# Editing a minibinder against a DUF3783 domain

The target is a DUF3783 domain-containing protein from a Deltaproteobacteria bacterium.

Target sequence: MDTNPKILVWNLSDEEMRLFGLFLKDIDGPRLEQIRRDQGHLLVREILFTDKVSSDEFDSNEKVVLFYNVQAEMVQKVVAGIRESEDLPRPIFAVVTQHSIDWKFSHLVEELVKERDYFKAHKGAQPDDH

Starting binder: MEEEEFEIEVKAYEPENAGLVVFEVIYQIGGNPIYSIEMIFEIDEEEEEDFEEIAEEFAEFLKEELEEALEEKQ

Folding the sequences together gives this model.
Amino acid sequence: MDTNPKILVWNLSDEEMRLFGLFLKDIDGPRLEQIRRDQGHLLVREILFTDKVSSDEFDSNEKVVLFYNVQAEMVQKVVAGIRESEDLPRPIFAVVTQHSIDWKFSHLVEELVKERDYFKAHKGAQPDDH
Amino acid sequence: MEEEEFEIEVKAYEPENAGLVVFEVIYQIGGNPIYSIEMIFEIDEEEEEDFEEIAEEFAEFLKEELEEALEEKQ
């Protein structure tokens, strides 16, 4: 299996991809690749390592950045850089694990949205002291 | 005897000086991890949160949603 680090993105514009790519070059970061609509129902493993396309197109308005085999320090630099950028959106960030690499990307997006929405709804939640 | 149970565990980790929290969600059957996801959230400097407690609450939420989904698919 190819272990070169890579960043997969969903739903960034051509300009956003260009800007993100320039930032990544500046910090000697991983290769950047956009997931296409005809790849959205593939396993993450298939998106990473094959030229397959799915029979059905996938669509989501969410913006997602996946880190594959990227060192934690580099992940932190990338997230910080995007957070400070006025020109890049704030996507859902996630790390591809030994398990999620075998999920369909479309299924992974559903789980990531659930987790993001929970965190937003409950961020700063405190134990009930009553 | 059936000893395999579906469990969801969530762990929280704060990398030093990053302004981030990482939640690792682990789905298990019989103590064996079968799925995991690592999500990264930005945190505010002025918020002091008990991320371990948030992780425990999230695990309970995910377990409840899964149980509801399984009941609907019967």
């Amino acid at each position: 299996m190819d272990t070169n680090p890579k960043i997969l993105v969903w739903n960034l514009s051509d300009e956003e991809m260009r800007l993100f790519g320039l930032f990544l070059k500046d910090i000697d970061g991983p290769r950047l690749e956009q997931i296409r609509r005809d790849q959205g129902h593939l396993l993450v493993r298939e998106i990473l390592f094959t030229d397959k396309v799915s029979s059905d197109e996938f669509d989501s308005n969410e913006k997602v950045v996946l880190f594959y085999n990227v060192q934690a320090e580099m992940v932190q630099k990338v997230v910080a850089g995007i957070r400070e950028s006025e020109d890049l959106p704030r996507p859902i960030f996630a790390v591809v694990t030994q398990h999620s690499i075998d999920w369909k990307f479309s299924h992974l997006v559903e789980e990531l949205v659930k987790e993001r929405d929970y965190f937003k709804a409950h961020k700063g939640a405190q134990p009930d002291d009553h | 005897m059936e000893e395999e149970e579906f469990e969801i565990e969530v762990k929280a980790y704060e990398p030093e000086n990053a302004g981030l929290v990482v939640f690792e969600v682990i789905y298990q059957i019989g103590g064996n991890p079968i799925y995991s996801i690592e999500m990264i959230f930005e945190i505010d400097e002025e918020e002091e949160e008990d991320f371990e407690e948030i992780a425990e609450e999230f695990a309970e939420f995910l377990k409840e949603e899964l149980e509801e989904a399984l009941e609907e698919k019967q």

All structures and binding effects here are inferred by computation, not measured.

## The third strand and its surroundings

The first mutant changes M to Q at position 39, on the binder's third strand. The starting design has no reliable pose, so the methionine's contacts are unknown. The model suggests that this edit leaves affinity higher than before. Q39 rests against target I92 and L112, hydrogen bonding to E115 and the L112 backbone. Its amide probably anchors the strand through bonds that methionine cannot supply. This mutant becomes the incumbent, the design on which edits are made until another outranks it.

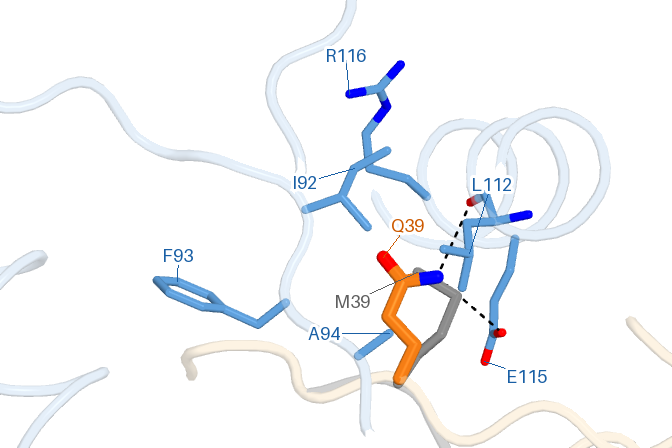
M to Q at position 39, with the old side chain gray, the new one orange, and target residues including I92, L112 and E115 blue. The close-ups each come from a single predicted structure, whose polar contacts are dashed; the text goes by what most predictions agree on, which may be fewer bonds.

Next come I to V at position 34, E to D at position 47 and F to W at position 61. The old residues respectively graze target H99, form a salt bridge with K123 and lie against Y118. This variant is predicted to lose affinity. Those contacts persist, but binder E42 leaves target V79, and binder E65 loses its salt bridge to target K114. The cost may therefore be indirect.

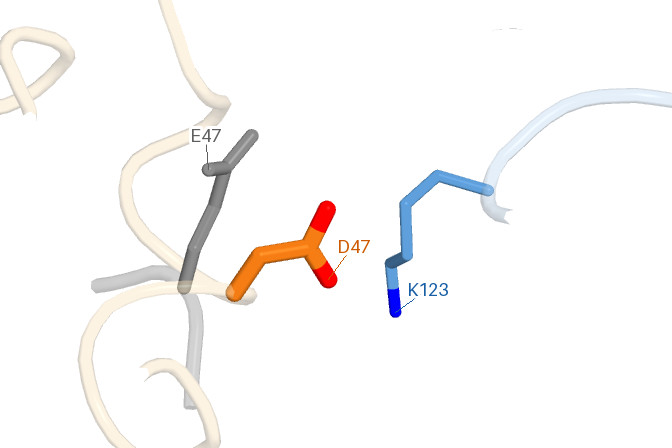
E to D at position 47, beside target K123.

Binder E38 pairs backbones with target V95 and packs against it, binder I54 brushes target Y118 and H122, and binder F58 meets target E115 and Y118. With E to T at position 38, I to W at position 54 and F to R at position 58, affinity will probably decrease sharply. No reliable pose remains. Added bulk and charge on the binder's helix are plausible causes, though no edit is tested alone.

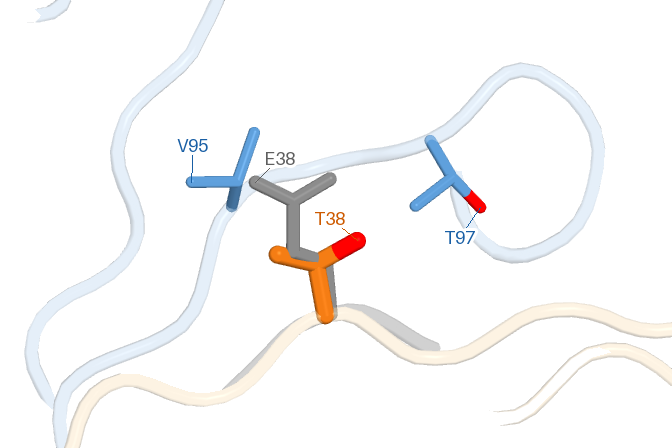
E to T at position 38, near target V95 and T97.

Q to N at position 39 shortens the side chain that reaches target I92, L112 and E115. The model suggests that this leaves affinity far lower, with no convincing pose. Asparagine keeps the amide but is one carbon shorter, so reach appears to matter alongside chemistry.

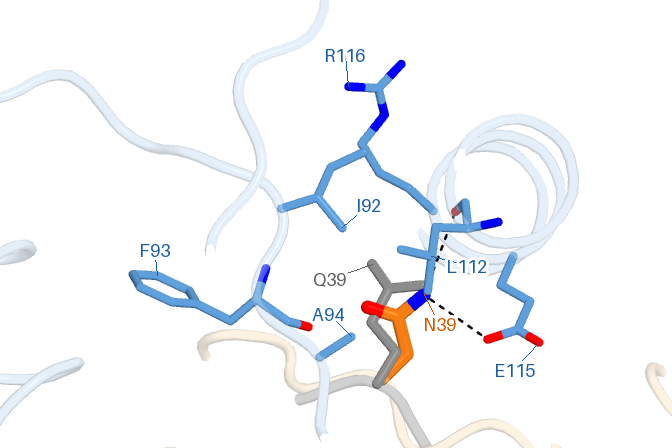
Q to N at position 39, among target I92, L112 and E115.

Another mutant combines I to V at position 34, Q to K at position 39 and E to Q at position 42. Binder I34 grazes target H99, Q39 holds the contacts just described, and binder E42 touches target V79 and R83 while pairing with R90. This variant loses much of its predicted affinity and cannot be placed reliably. Lysine cannot reproduce an amide's bonding, and Q42 lacks the charge for a salt bridge; either could contribute.

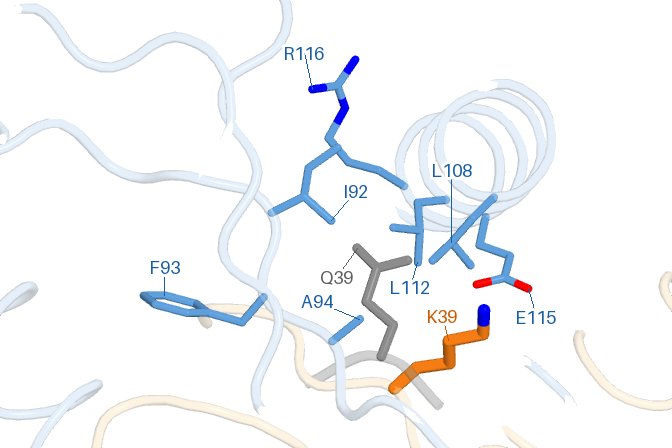
Q to K at position 39, with target I92, L108, L112 and E115.

## The loop, helix and sheet

Binder I34, E47 and L62 respectively brush target H99, pair with K123 and graze K114. Given I to V at position 34, E to L at position 47 and L to F at position 62, affinity is expected to decrease. L47 still touches target K123 but has no charge to offer, while F62 meets target E115. Despite gains elsewhere, binder V21 and F51 leave target F119, and binder D44 loses its salt bridge to target R83. The losses probably outweigh the gains.

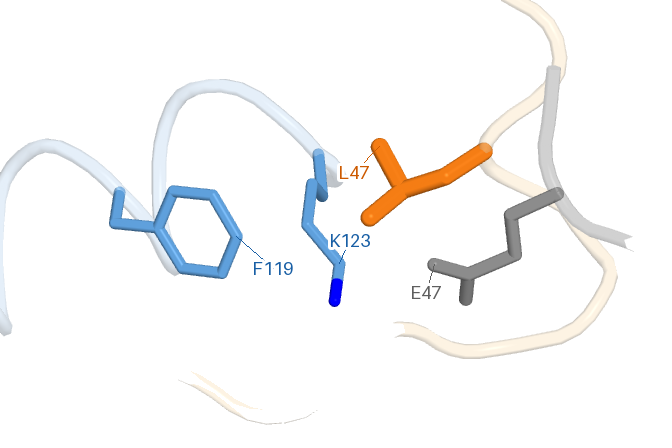
E to L at position 47, with target F119 and K123.

V to E at position 25 replaces a second-strand residue that only skims target E115. The model suggests that affinity stays about where it was. E25 finds no lasting partner and the pose shifts, trading some contacts for others. This position seems peripheral, and the incumbent stays.

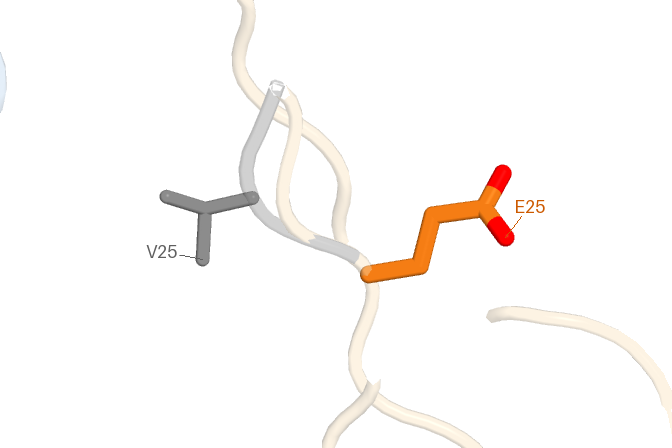
V to E at position 25, with the old binder laid onto the new pose and no target residue near enough to draw.

F to Y at position 61 adds a hydroxyl to the ring resting on target Y118. This variant roughly keeps its predicted affinity. The ring contact survives, and binder E49 gains contact with target G124. The hydroxyl apparently adds little, and the edit is not retained.

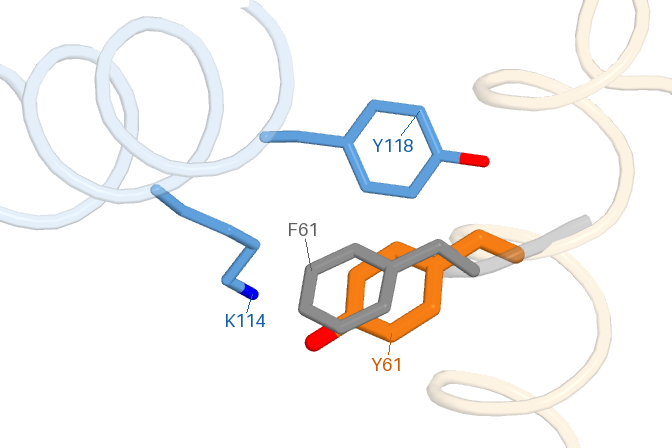
F to Y at position 61, near target K114 and Y118.

Binder Q39 bonds to target L112 and E115, binder I40 touches target F67 and pairs backbones with F93, and binder E65 forms a salt bridge with target K114. With Q to R at position 39, I to T at position 40 and E to A at position 65, affinity will probably fall steeply. No dependable pose emerges. This fits a need for glutamine at 39, although the other edits may share the blame.

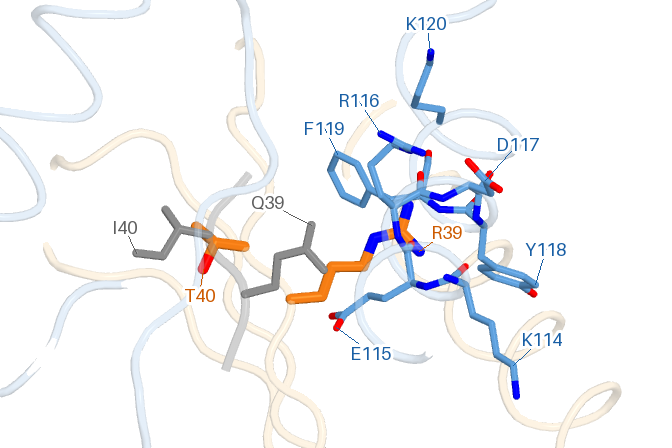
Q to R at position 39 and I to T at position 40, laid onto the earlier design's pose beside target K114 through K120.

## Along the target's strand and neighbouring helix

The next mutant carries F to M at position 23, E to I at position 38 and E to D at position 49. The old residues contact target F119, V95 and K123, respectively. The model suggests that these edits leave affinity higher. Each keeps its partner, while M23 adds target E115, I38 adds target T97, and D49 hydrogen bonds to the backbone of target G124. Binder D44 loses its salt bridge. Isoleucine favors strands and may suit this partly nonpolar patch, but the credit cannot be divided. All three edits enter the incumbent.

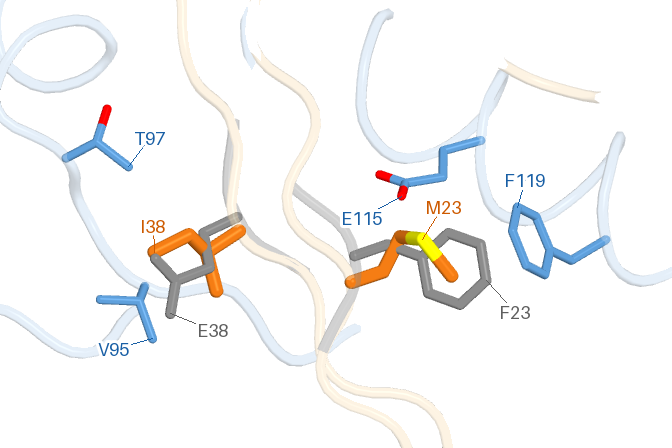
E to I at position 38 and F to M at position 23, with target V95, T97, E115 and F119.

Now consider F to L at position 41, E to R at position 42 and F to W at position 61. F41 lies against target R116 and F119, E42 engages target R83 and R90, and F61 touches target Y118. This variant is predicted to lose affinity heavily, and it has no trustworthy pose. Placing arginine beside the target's arginines probably causes repulsion, and the smaller L41 may also cost packing.

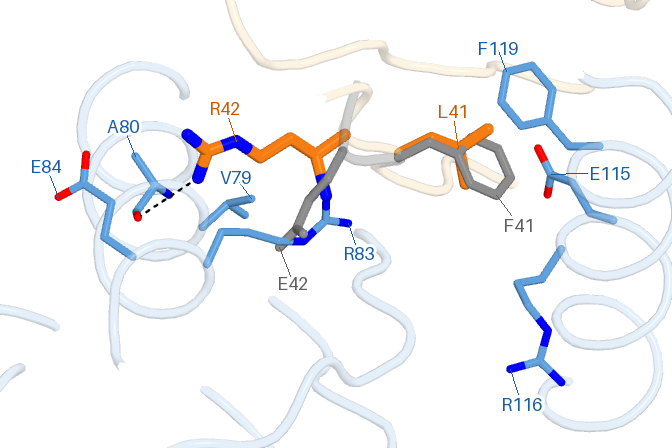
E to R at position 42 and F to L at position 41, near target V79, R83, R116 and F119.

Binder I37 sits against target W103, E111 and L112, while binder E47 and E57 now only graze target K123 and Y118, respectively. With I to L at position 37, E to D at position 47 and E to N at position 57, affinity is expected to increase greatly. L37 keeps the same partners, D47 forms a salt bridge with target K123, and the N57 backbone bonds to target Y118. Binder D44 regains its salt bridge with target R83. Leucine may fit more snugly, but no edit is isolated, and D47 has also appeared in a weaker mutant. This design becomes the incumbent.

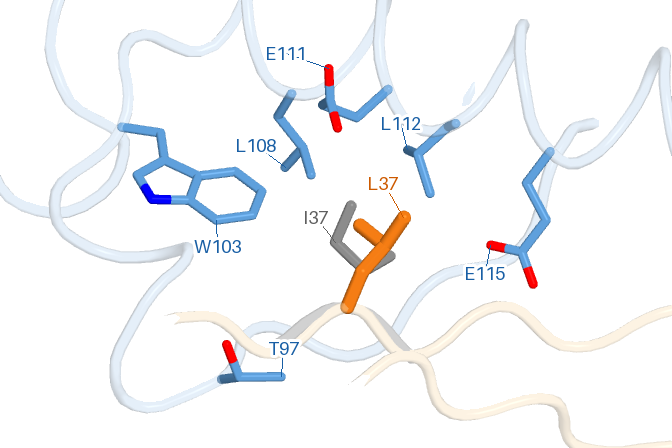
I to L at position 37, among target W103, L108, E111 and L112.

I to V at position 40, N to M at position 57 and L to W at position 62 come together. The I40 and N57 backbones bond to target F93 and Y118, respectively, and L62 skims target K114. The model suggests that affinity ends up lower. V40 adds target V79, M57 lies against target Y118 and H122, and W62 reaches target E111 and E115. However, the hydrogen bond to Y118 disappears, as do the links from binder I43 and D44 to target R83. Extra packing apparently fails to compensate.

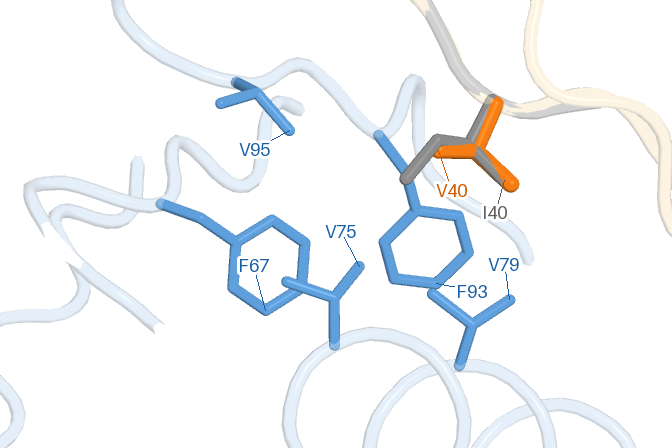
I to V at position 40, with target F67, V79 and F93.

Another mutant has Y to F at position 35, I to F at position 43 and I to A at position 54. Y35 touches target W103 and hydrogen bonds to E111, the I43 backbone bonds to target R83, and I54 meets target H122 and K123. This variant loses predicted affinity. F43 keeps its backbone bond, but F35, now against target S100 and W103, has no hydroxyl for E111, and A54 merely brushes target F119. Binder P33 and S36 also lose bonds to target H99. Both lost bonding and reduced helix packing may matter.

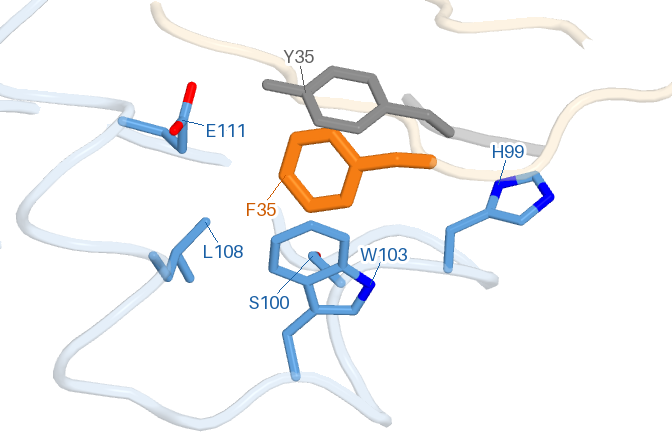
Y to F at position 35, near target S100, W103 and E111.

Binder I38 covers target V95 and T97, F41 meets target E115, R116 and F119, and D49 touches target K123. Given I to F at position 38, F to L at position 41 and D to Q at position 49, affinity will probably decrease greatly. Backbone pairing with V95 survives, but F38 loses target T97, L41 loses target E115, and binder I43 and D44 release target R83. Shape seems to matter even when side chains stay hydrophobic.

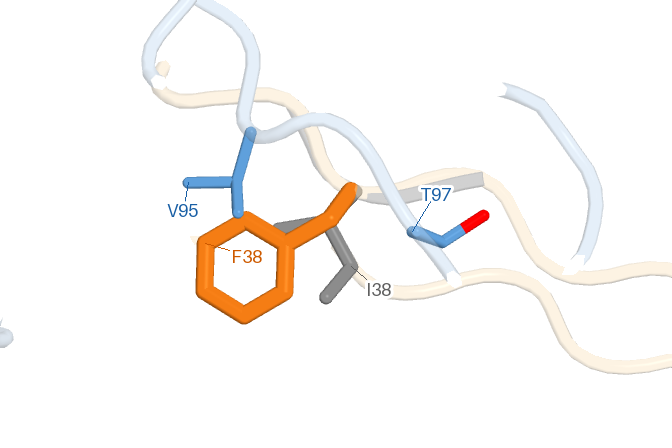
I to F at position 38, beside target V95 and T97.

L to K at position 20, I to A at position 38 and E to R at position 65 form the next mutant. L20 rests on target Q76 and V79, I38 on target V95 and T97, and E65 pairs with target K114. This variant is computed to lose a great deal of affinity. K20 trades target Q76 for R83, A38 no longer reaches target T97, and R65 has no stable partner. Positive charges near target R83 and K114 may compound the lost packing.

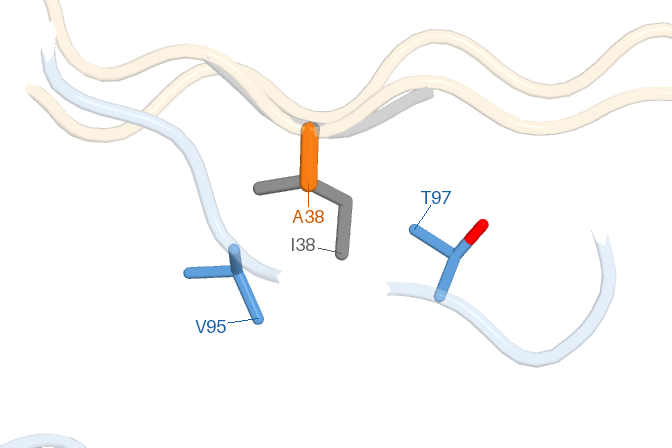
I to A at position 38, beside target V95 and T97.

## The whole interface

The best design, predicted to bind far better than the start, carries M23, L37, I38, Q39, D47, D49 and N57.

Final binder: MEEEEFEIEVKAYEPENAGLVVMEVIYQIGGNPIYSLIQIFEIDEEDEDDFEEIAENFAEFLKEELEEALEEKQ

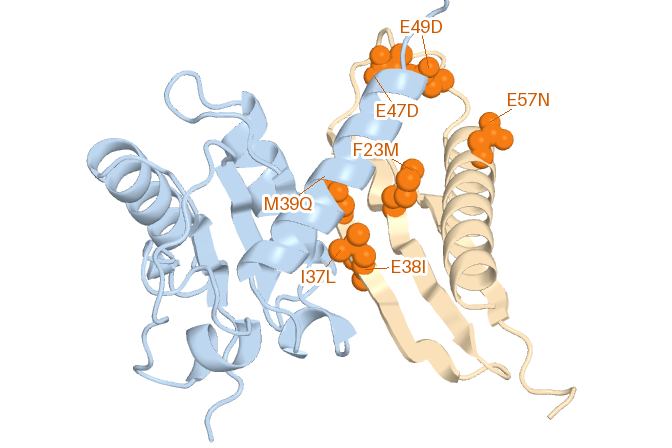
The final complex, with the target pale blue, the binder pale orange and the side chains that differ from the start as orange spheres.

The predictions favor a binder strand whose backbone pairs with target V95 and F93 at positions 38 and 40. The clearest side-chain preference is glutamine at 39, bonding to target L112 and E115. Evidence from combined edits is less certain, but supports leucine at 37, isoleucine at 38, tyrosine at 35 and phenylalanine at 41. It also supports hydrophobic binder residues at 54 and 58 against the target's helix, where position 61 accepts either phenylalanine or tyrosine.

Around this core, the predictions favor acidic binder residues at 42, 44, 47 and 65, facing target R90, R83, K123 and K114, respectively. They argue against placing positive charge near those basic residues, shortening or charging Q39, and making I38 much larger or smaller.